# Designing an antibody Fv against a bacterial MIP18 family-like domain-containing protein

Target, the MIP18 family-like domain-containing protein: MTREEVYQAIEKVEHPEIAATLVELGMILDISVQGQTATVAMALPTLGIPEMVQVALSDSLRQPIENLGLKMEVEFFEMTDQAKNNFFQMAQARWKGSI

Starting antibody, VH then VL: VH: EVQLVESGGGLVKPGGSLRLSCAASGFEFKGSFMHWVRQAPGKGLEWVSSIYGNGDNAYYADSVKGRFTISRDNSGNSLFLQMNSLRVEDTAVYYCARSNYRLEGNSLVYTIANWGQGTLVTVSS VL: QSVLTQTPSASGTPGQRVTISCSGSRSNIGIYDVYWFQQFPGAAPQLLIYRDDERRSGVPARFSGSKSDTSASLAISGLRSEDEAHYYCAAWDRSLNELVFGGGTKVTVL

Computed backbone of the complex, before any changes:
């Protein structure tokens, strides 16, 4: 499996609270495939949330990646200020949840 | 408005079982992190368990692992706690609580803002 | 046993400032958001403060939160009789993989 095949498998996965894909929100920084493992580098607007919530945000990526026969690993990074600004503009425009 | 209503509490002997329910309304249930938090009479708050999504992400306090099972029915907007092998130390008011991300200005923040009224579980001989 | 340490009580007269401390560690307050809850007798907890110092909508400005390193504080300025309650700090803990609470502080208005 290639990096591009993994990208195609996850590119339409949406955020649970925002009507946008994780890719559109700038939350997917990088994908690497080594052996039977895909490692996804995810960017979050804050790391001040519990690790179990961070993992839950990545859980929607698990099934598409495992359907390719790969094991998923995730690393979390905080967004740059520029990425946060873009993220919040999109979030404000497309918020699914109660305001 | 957000509402959480617990039920299923009662009196049970040590070693017994109970199943708690929490009926939820006023928010998108499937996308919320849901929690059980308990409070023994005259004592502080103690986190018991949390669950997210379709139920694959369930977490437990060490004191209840292997005895309690958290679950949810997203189509029925309901949260559950199956409590087995109950001990006197499990006596408490059990609260259902909700967490979500909120958009506040230029911040996406995680809150634990909504709590039910609680249901009393008494474990006694 | 509480992972986060709070003093068990604090008191003041109306109009005074009361400060509640919450001591944690690098596995909780040092890396995760701090929450503060108010609980009146017979009632469920109510969120006052989230993300260390952000007030929930409708919470009076006389409530303020702060965090320094691994410790957090809740201050109540202009103390009123309706502030008499138990106050709990909370944060997630990375080592335990749990939400942890302080033991609570009973605030008494004299």

Every structure and every binding outcome below is a computed estimate drawn from predicted interfaces; none has been measured in the laboratory. Residues are numbered sequentially along each chain.

## 1. VH N57V

Q: Asn57 sits in CDR-H2 of VH and hydrogen-bonds to the target's Asp59. What happens with N57V, which swaps a polar side chain for a small nonpolar one?

A: The model sees no real difference, so the starting design stays in place. The hydrogen bond to Asp59 is lost, while Val57 rests against the target's Val55 and VH Tyr52 now touches Asp59. A plausible reading is that the new nonpolar contact roughly pays for the lost polar one.

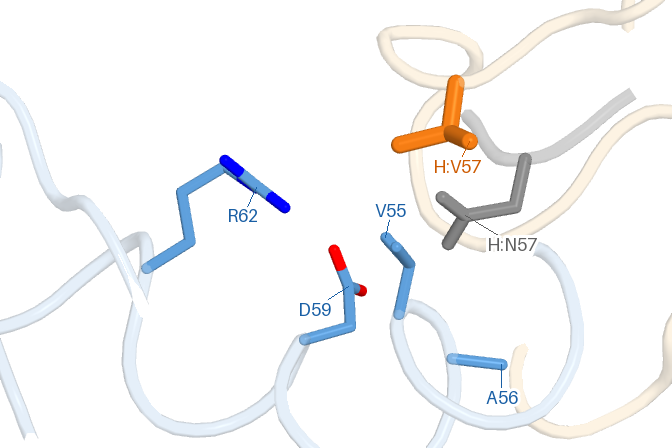
Close-up of VH N57V, with the old side chain in gray, the new one in orange and target residues Val55, Ala56, Asp59 and Arg62 in blue. Here and below, any dashes link polar atoms that lie close in one sampled model; the text counts only contacts that most of the models share.

## 2. VH Y101L

Q: Tyr101 in CDR-H3 of VH lies against the target's Ile49, Val53 and Leu57. How does the design fare with Y101L, which gives up the aromatic ring?

A: It comes out ahead in the prediction and becomes the best design so far. The contacts alone would not suggest this: Tyr101 has three nonpolar neighbors, whereas Leu101 only grazes the target's Trp95. Perhaps the smaller side chain is easier to accommodate here, but the contact list does not explain the gain.

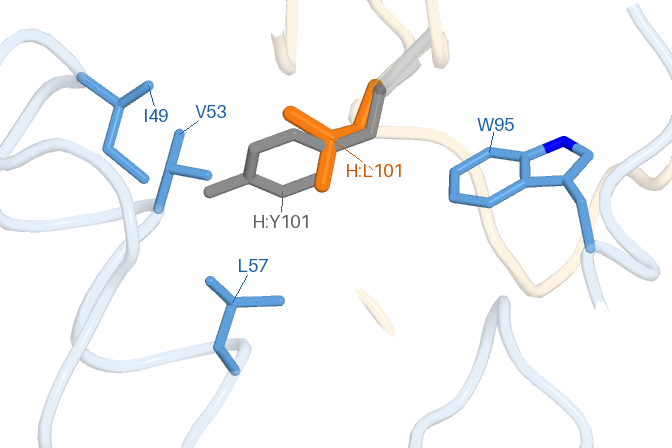
Close-up of VH Y101L near target residues Ile49, Val53, Leu57 and Trp95.

## 3. VH N100D

Q: Next door in CDR-H3, Asn100 of VH has no lasting contact with the target. Does N100D, which adds a negative charge, matter?

A: Hardly: the design is predicted to bind about as well as before, and the edit is not kept. Asp100 makes only marginal contact with the target's Ser98. Elsewhere, VH Tyr52 reaches Asp59 and VH Leu101 reaches Trp95, while VH Leu108 loses Pro45. A side chain so lightly engaged probably has little influence, charged or not.

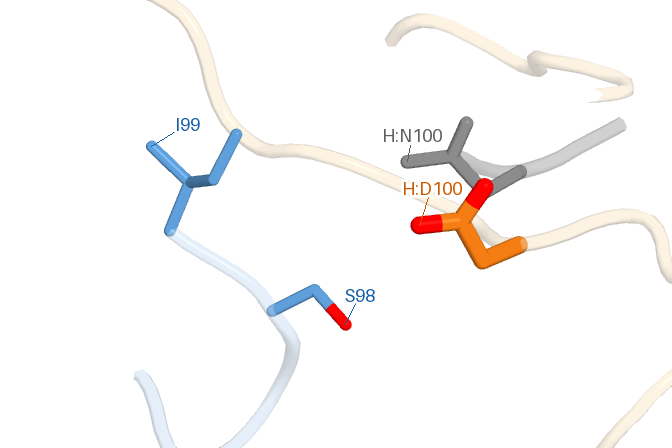
Close-up of VH N100D near target residues Ser98 and Ile99.

## 4. VH F33Y

Q: Phe33 in CDR-H1 of VH rests on the target's helical residues Met52, Val53 and Ala56. What does F33Y do by adding a hydroxyl to the ring?

A: It is expected to enhance affinity by a wide margin, and it joins Y101L in the best design so far. Tyr33 keeps Val53 and Ala56 but gives up Met52, which VH Ser50 now touches. VH Leu101 gains Val53 and VH Tyr110 gains Ile49, while VH Leu108 loses Phe87. Tyrosine keeps the aromatic ring and adds polarity, which may suit this spot, though no new hydrogen bond appears to account for so large a gain.

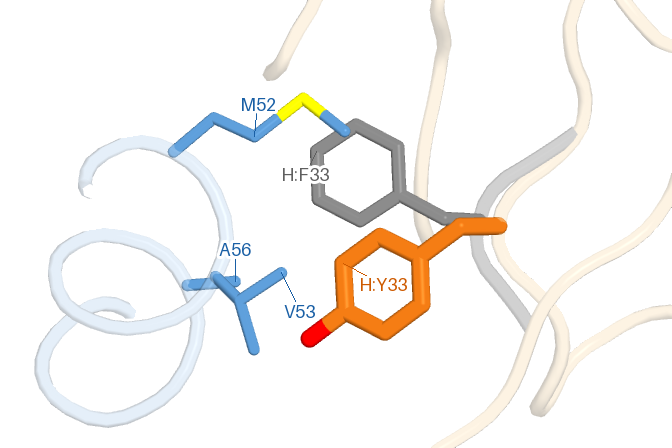
Close-up of VH F33Y near target residues Met52, Val53 and Ala56.

## 5. VH Y52K

Q: Tyr52 in CDR-H2 of VH lies against the target's Ala56, with acidic Asp59 nearby. Would Y52K, which brings a positive charge, bind better or worse?

A: Worse, by the model, so Tyr52 stays. Lys52 still touches Ala56 and does form a salt bridge with Asp59. VH Leu101 also gains Ile49, while VL Tyr32 loses it. The likely lesson is that the new charge pairing does not repay the loss of the aromatic ring.

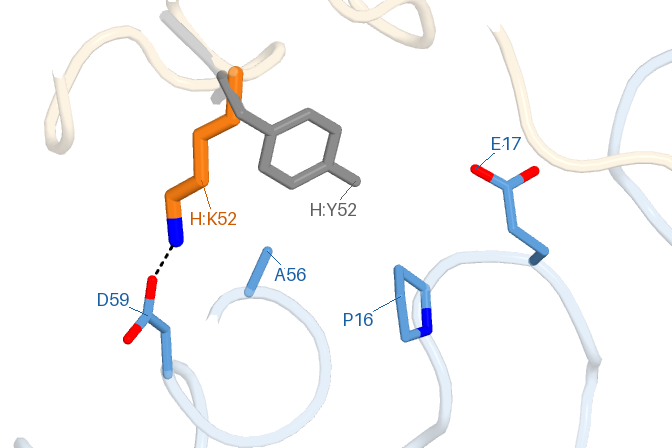
Close-up of VH Y52K near target residues Pro16, Glu17, Ala56 and Asp59.

## 6. VH E28D

Q: Glu28 in CDR-H1 of VH makes no steady contact with the target. Does E28D, a shorter side chain with the same charge, change anything?

A: Nothing of note: the prediction is level, and Glu28 is retained. Asp28 merely brushes the target's Ser98, and VL Tyr32 picks up a contact with Gly48. With the charge unchanged and so little contact either way, a flat result is unsurprising.

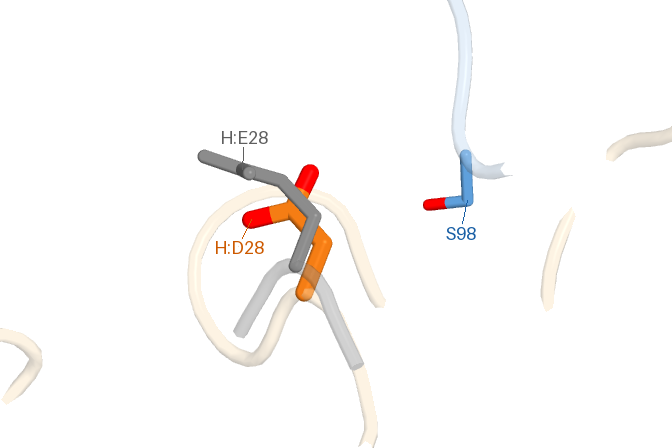
Close-up of VH E28D near target residue Ser98.

## 7. VH N57L

Q: Back to Asn57 in CDR-H2 of VH, still hydrogen-bonded to the target's Asp59. What does N57L do, with a longer nonpolar side chain than the valine tried earlier?

A: This design is more likely to bind, by the model, and N57L is carried forward with Y101L and F33Y. The hydrogen bond disappears, but Leu57 lies against both Ala56 and Asp59. VL Tyr32 loses Glu51. Leucine's extra length may give enough nonpolar contact to outweigh the lost bond, although the valine was tested in a different background.

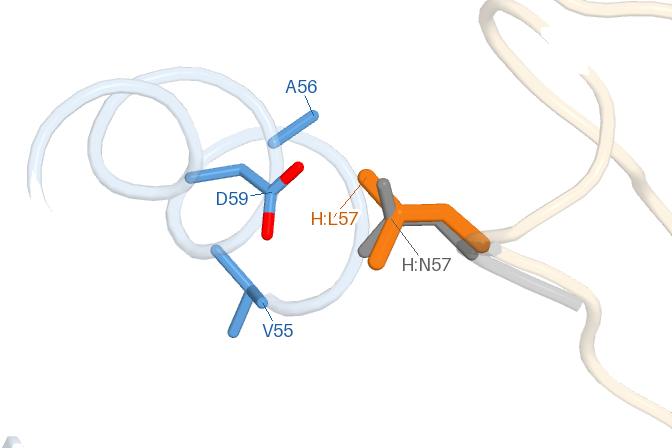
Close-up of VH N57L near target residues Val55, Ala56 and Asp59.

## 8. VH L101P

Q: Leu101 in CDR-H3 of VH now touches the target's Val53. How does L101P compare?

A: It falls behind in the prediction, and Leu101 remains. Pro101 leaves Val53 and sits against the target's Glu17 instead. VH Tyr33 gains Met52 and VH Leu108 exchanges Pro45 for Phe87, but VL Asp33 loses both its backbone hydrogen bond and its packing with Gly48. Trading a nonpolar neighbor for a charged one may contribute, but the changes are too spread out to single out a cause.

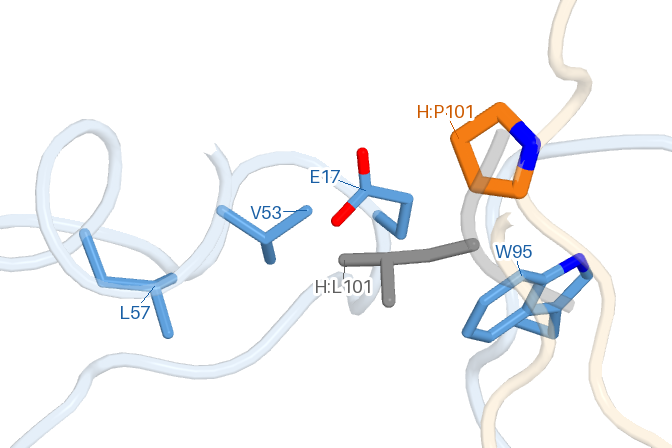
Close-up of VH L101P near target residues Glu17, Val53, Leu57 and Trp95.

## 9. VL Y32G

Q: In the light chain, Tyr32 of CDR-L1 lies over the target loop at Gly48, Ile49 and Pro50. What does Y32G do by removing the side chain altogether?

A: It is expected to reduce affinity, and the edit is dropped. Gly32 keeps only a faint contact with Gly48; those with Ile49 and Pro50 are gone. The simplest inference is that the loop loses an aromatic partner and nothing takes its place.

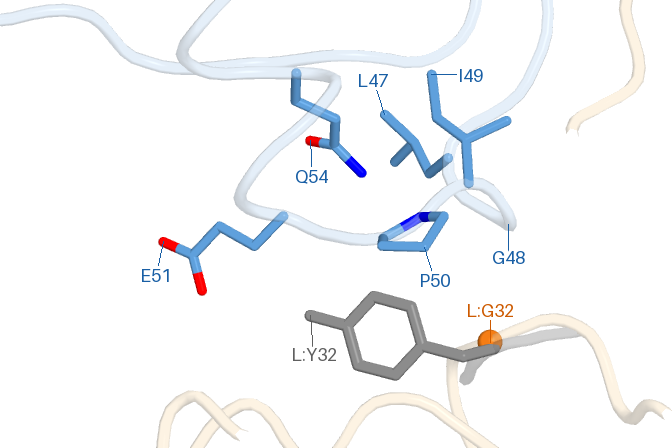
Close-up of VL Y32G near target residues Leu47, Gly48, Ile49, Pro50, Glu51 and Gln54.

## 10. VH L101Y

Q: What if L101Y puts tyrosine back at this CDR-H3 position of VH, now that Tyr33 and Leu57 are in place?

A: The design drops far behind in the prediction, so Leu101 stays. Tyr101 holds Val53 and even adds Ile49, yet VH Tyr110 loses Ile49 and VL Asp33 loses its packing on Gly48. VH Tyr33 gains Met52, and VH Leu108 swaps Pro45 for Phe87. The bulkier ring may displace its neighbors, which would fit leucine's earlier advantage over tyrosine here.

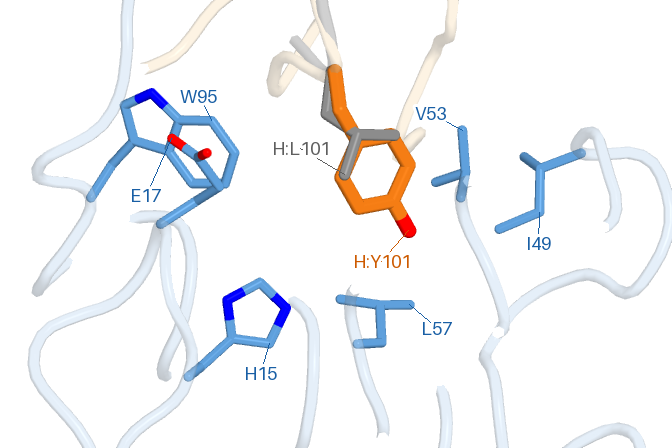
Close-up of VH L101Y near target residues His15, Glu17, Ile49, Val53, Leu57 and Trp95.

## 11. VH Y33R

Q: Tyr33 in CDR-H1 of VH touches the target's Val53 and Ala56. Can Y33R, with its long, positively charged side chain, fill the same place?

A: By the model, it is far less likely to bind, and Tyr33 is kept. The prediction does not settle on a trustworthy arrangement of the complex, so there are no new contacts to interpret. A charged side chain is probably a poor match for nonpolar Val53 and Ala56.

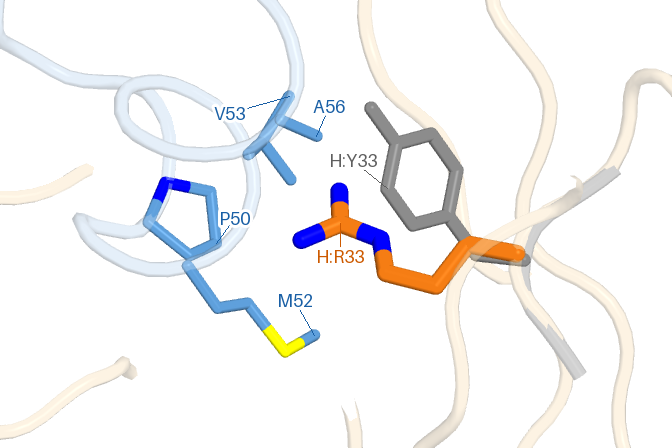
Close-up of VH Y33R, laid onto the earlier design's pose, near target residues Pro50, Met52, Val53 and Ala56.

## 12. VH N100R

Q: Asn100 in CDR-H3 of VH just reaches the target's Ser98. Does N100R, longer and positively charged, make more of this loop?

A: It makes more contacts, but predicted binding is essentially unchanged and the best design so far stands. The Arg100 side chain hydrogen-bonds to the backbone of Ser98 and lies against Ile99. VH Arg98 also bonds to the backbone of Ile99, and VL Tyr32 touches Glu51. These additions seem to count for little at this edge of the interface, in line with the flat result for aspartate.

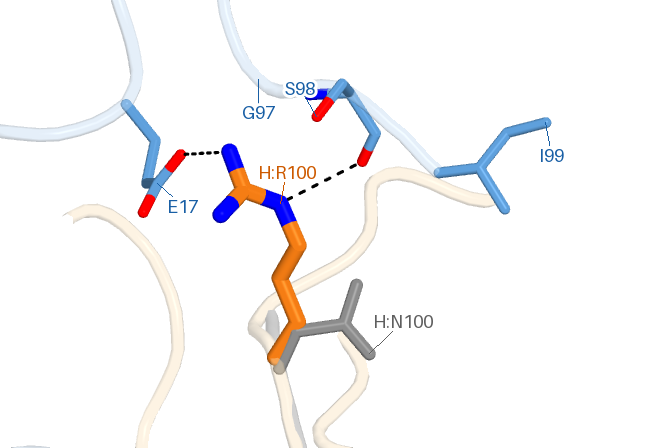
Close-up of VH N100R near target residues Glu17, Gly97, Ser98 and Ile99.

## 13. VL W92F

Q: Trp92 in CDR-L3 of VL lies against the target's Pro50, Glu51 and Met52. Will W92F, a smaller aromatic, do the same job?

A: Not in the prediction, where it comes out far behind; Trp92 stays. Phe92 touches the same three residues, and the only listed loss is VH Ser50's contact with Met52. Tryptophan's larger ring system may cover this patch better, though the contacts do not account for the size of the drop.

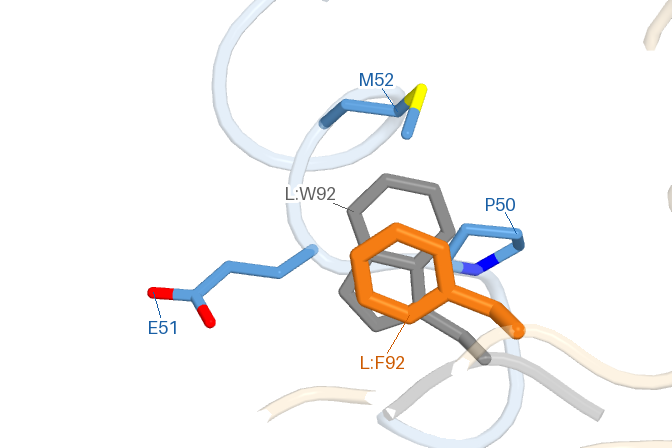
Close-up of VL W92F near target residues Pro50, Glu51 and Met52.

## 14. VH S50F

Q: Ser50 in CDR-H2 of VH is a small polar residue touching the target's Met52. What does S50F do with a large aromatic ring in its place?

A: The design moves ahead in the prediction, and S50F is added to the best design so far. Phe50 still meets Met52, now with far more nonpolar surface, which is the likeliest reason for the gain. VH Leu57 trades Asp59 for Val55, and VH Arg98 gains a hydrogen bond to Ser98. VL Tyr32 loses Ile49 and Pro50.

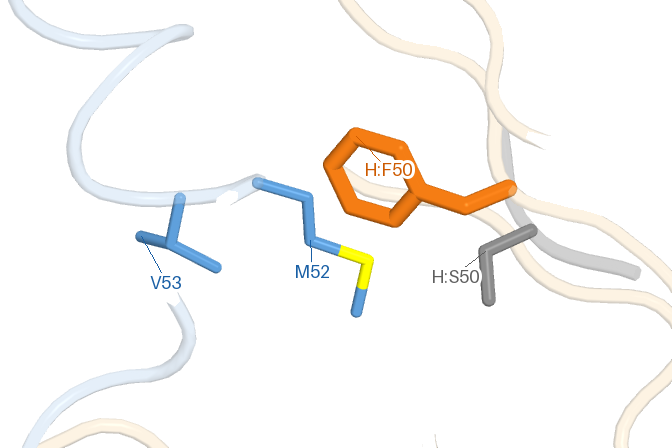
Close-up of VH S50F near target residues Met52 and Val53.

## 15. VH M34L

Q: Met34 in CDR-H1 of VH does not steadily touch the target. Does M34L, one nonpolar side chain for another, have any effect?

A: None that the model can distinguish, so Met34 remains. Leu34 makes no steady contact either, though VH His35 gains Met52 and VL Tyr32 gains Glu51. A mild swap away from the target would be expected to change little.

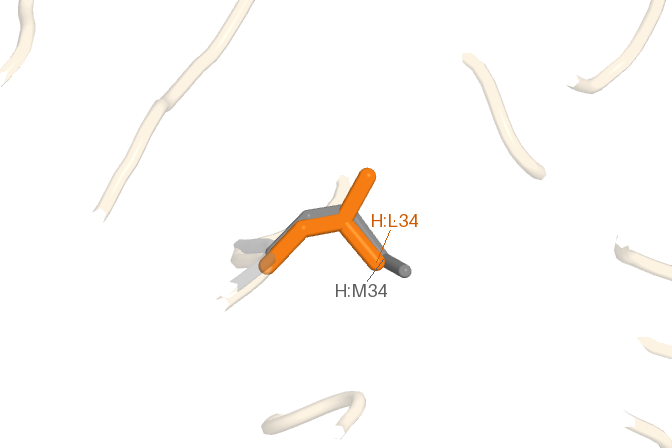
Close-up of VH M34L, with no target residue close enough to be drawn.

## 16. VH Y59L

Q: Tyr59 in CDR-H2 of VH is another neighbor of the target's Met52. Can Y59L replace the aromatic ring with a simpler nonpolar side chain?

A: Affinity is expected to fall sharply, and Tyr59 is kept. Leu59 still touches Met52, and VH Leu108 even gains Phe87. Losing the ring and its hydroxyl probably matters, but the contact list does not show how.

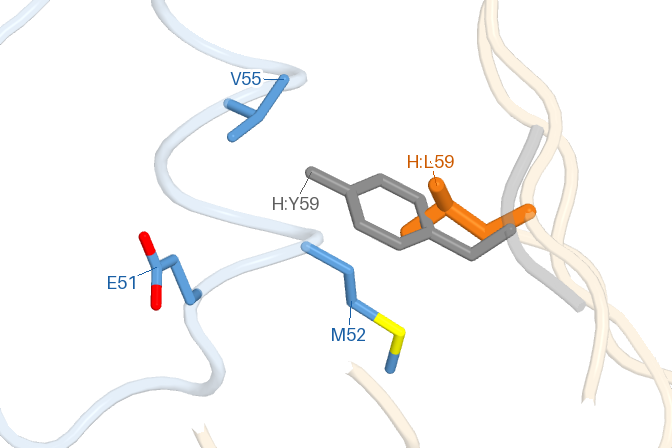
Close-up of VH Y59L near target residues Glu51, Met52 and Val55.

## 17. VH T111V

Q: Thr111 in CDR-H3 of VH has no steady contact with the target. Does T111V, which removes a hydroxyl at similar size, alter the outcome?

A: The prediction is a tie, and Thr111 stays. Neither side chain steadily meets the target, and no other contact changes, so there is little reason to expect an effect.

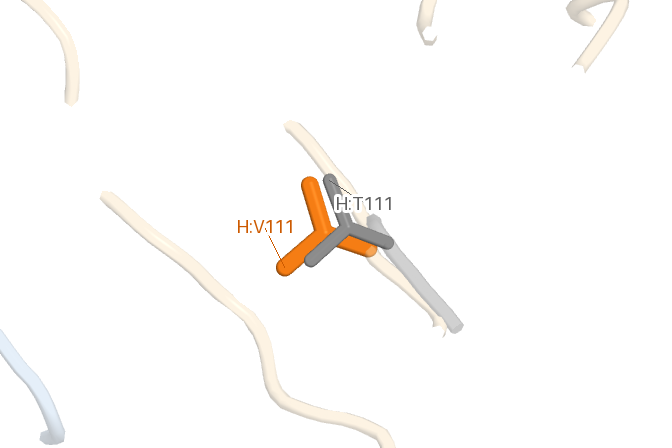
Close-up of VH T111V, with no target residue close enough to be drawn.

## The final design

The overall best is the design that combines Y101L, F33Y, N57L and S50F, all in VH. It is predicted to bind far better than the starting antibody.

Final antibody, VH then VL: VH: EVQLVESGGGLVKPGGSLRLSCAASGFEFKGSYMHWVRQAPGKGLEWVSFIYGNGDLAYYADSVKGRFTISRDNSGNSLFLQMNSLRVEDTAVYYCARSNLRLEGNSLVYTIANWGQGTLVTVSS VL: QSVLTQTPSASGTPGQRVTISCSGSRSNIGIYDVYWFQQFPGAAPQLLIYRDDERRSGVPARFSGSKSDTSASLAISGLRSEDEAHYYCAAWDRSLNELVFGGGTKVTVL

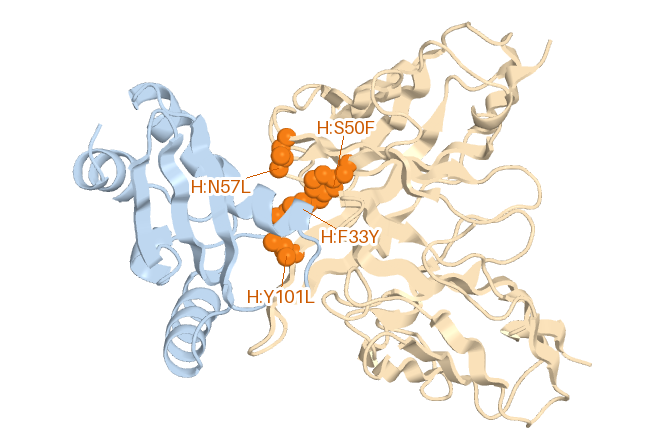
The whole final complex, with the target in pale blue, the binder in pale orange and the side chains that differ from the start as orange spheres.

## What this target wants from a binder

The predictions favor a largely nonpolar, aromatic-rich surface against the target's helical stretch from Met52 to Leu57. In VH, Tyr33 meets Val53, Phe50 and Tyr59 meet Met52, Tyr52 meets Ala56, and Leu57 meets Val55 and Ala56. At position 33, tyrosine is favored over phenylalanine and strongly over arginine. At 52 and 59, keeping tyrosine is favored: lysine loses ground at 52 despite its salt bridge, and leucine loses much more at 59.

Position 57 favors leucine over asparagine, while valine merely matches asparagine. Position 101 favors leucine over both tyrosine and proline, a warning that more contacts do not always mean a better prediction.

In the final model, VH Leu103 and Leu108 also lie against a nonpolar patch that includes Phe88 and Trp95. Neither was varied, so their importance is inferred from contacts alone.

In VL, the predictions strongly favor Trp92 over phenylalanine beside Pro50, Glu51 and Met52. Tyr32 was favored over glycine, but it loses its contacts with Ile49 and Pro50 once Phe50 arrives and was not retested.

What to avoid, on this evidence, is arginine at VH 33, lysine at VH 52, and trimming the aromatic residues at VH 59 and VL 92. VH positions 28, 34, 100 and 111 tolerated the few edits tried without a clear gain, so the predictions offer little reason to start there.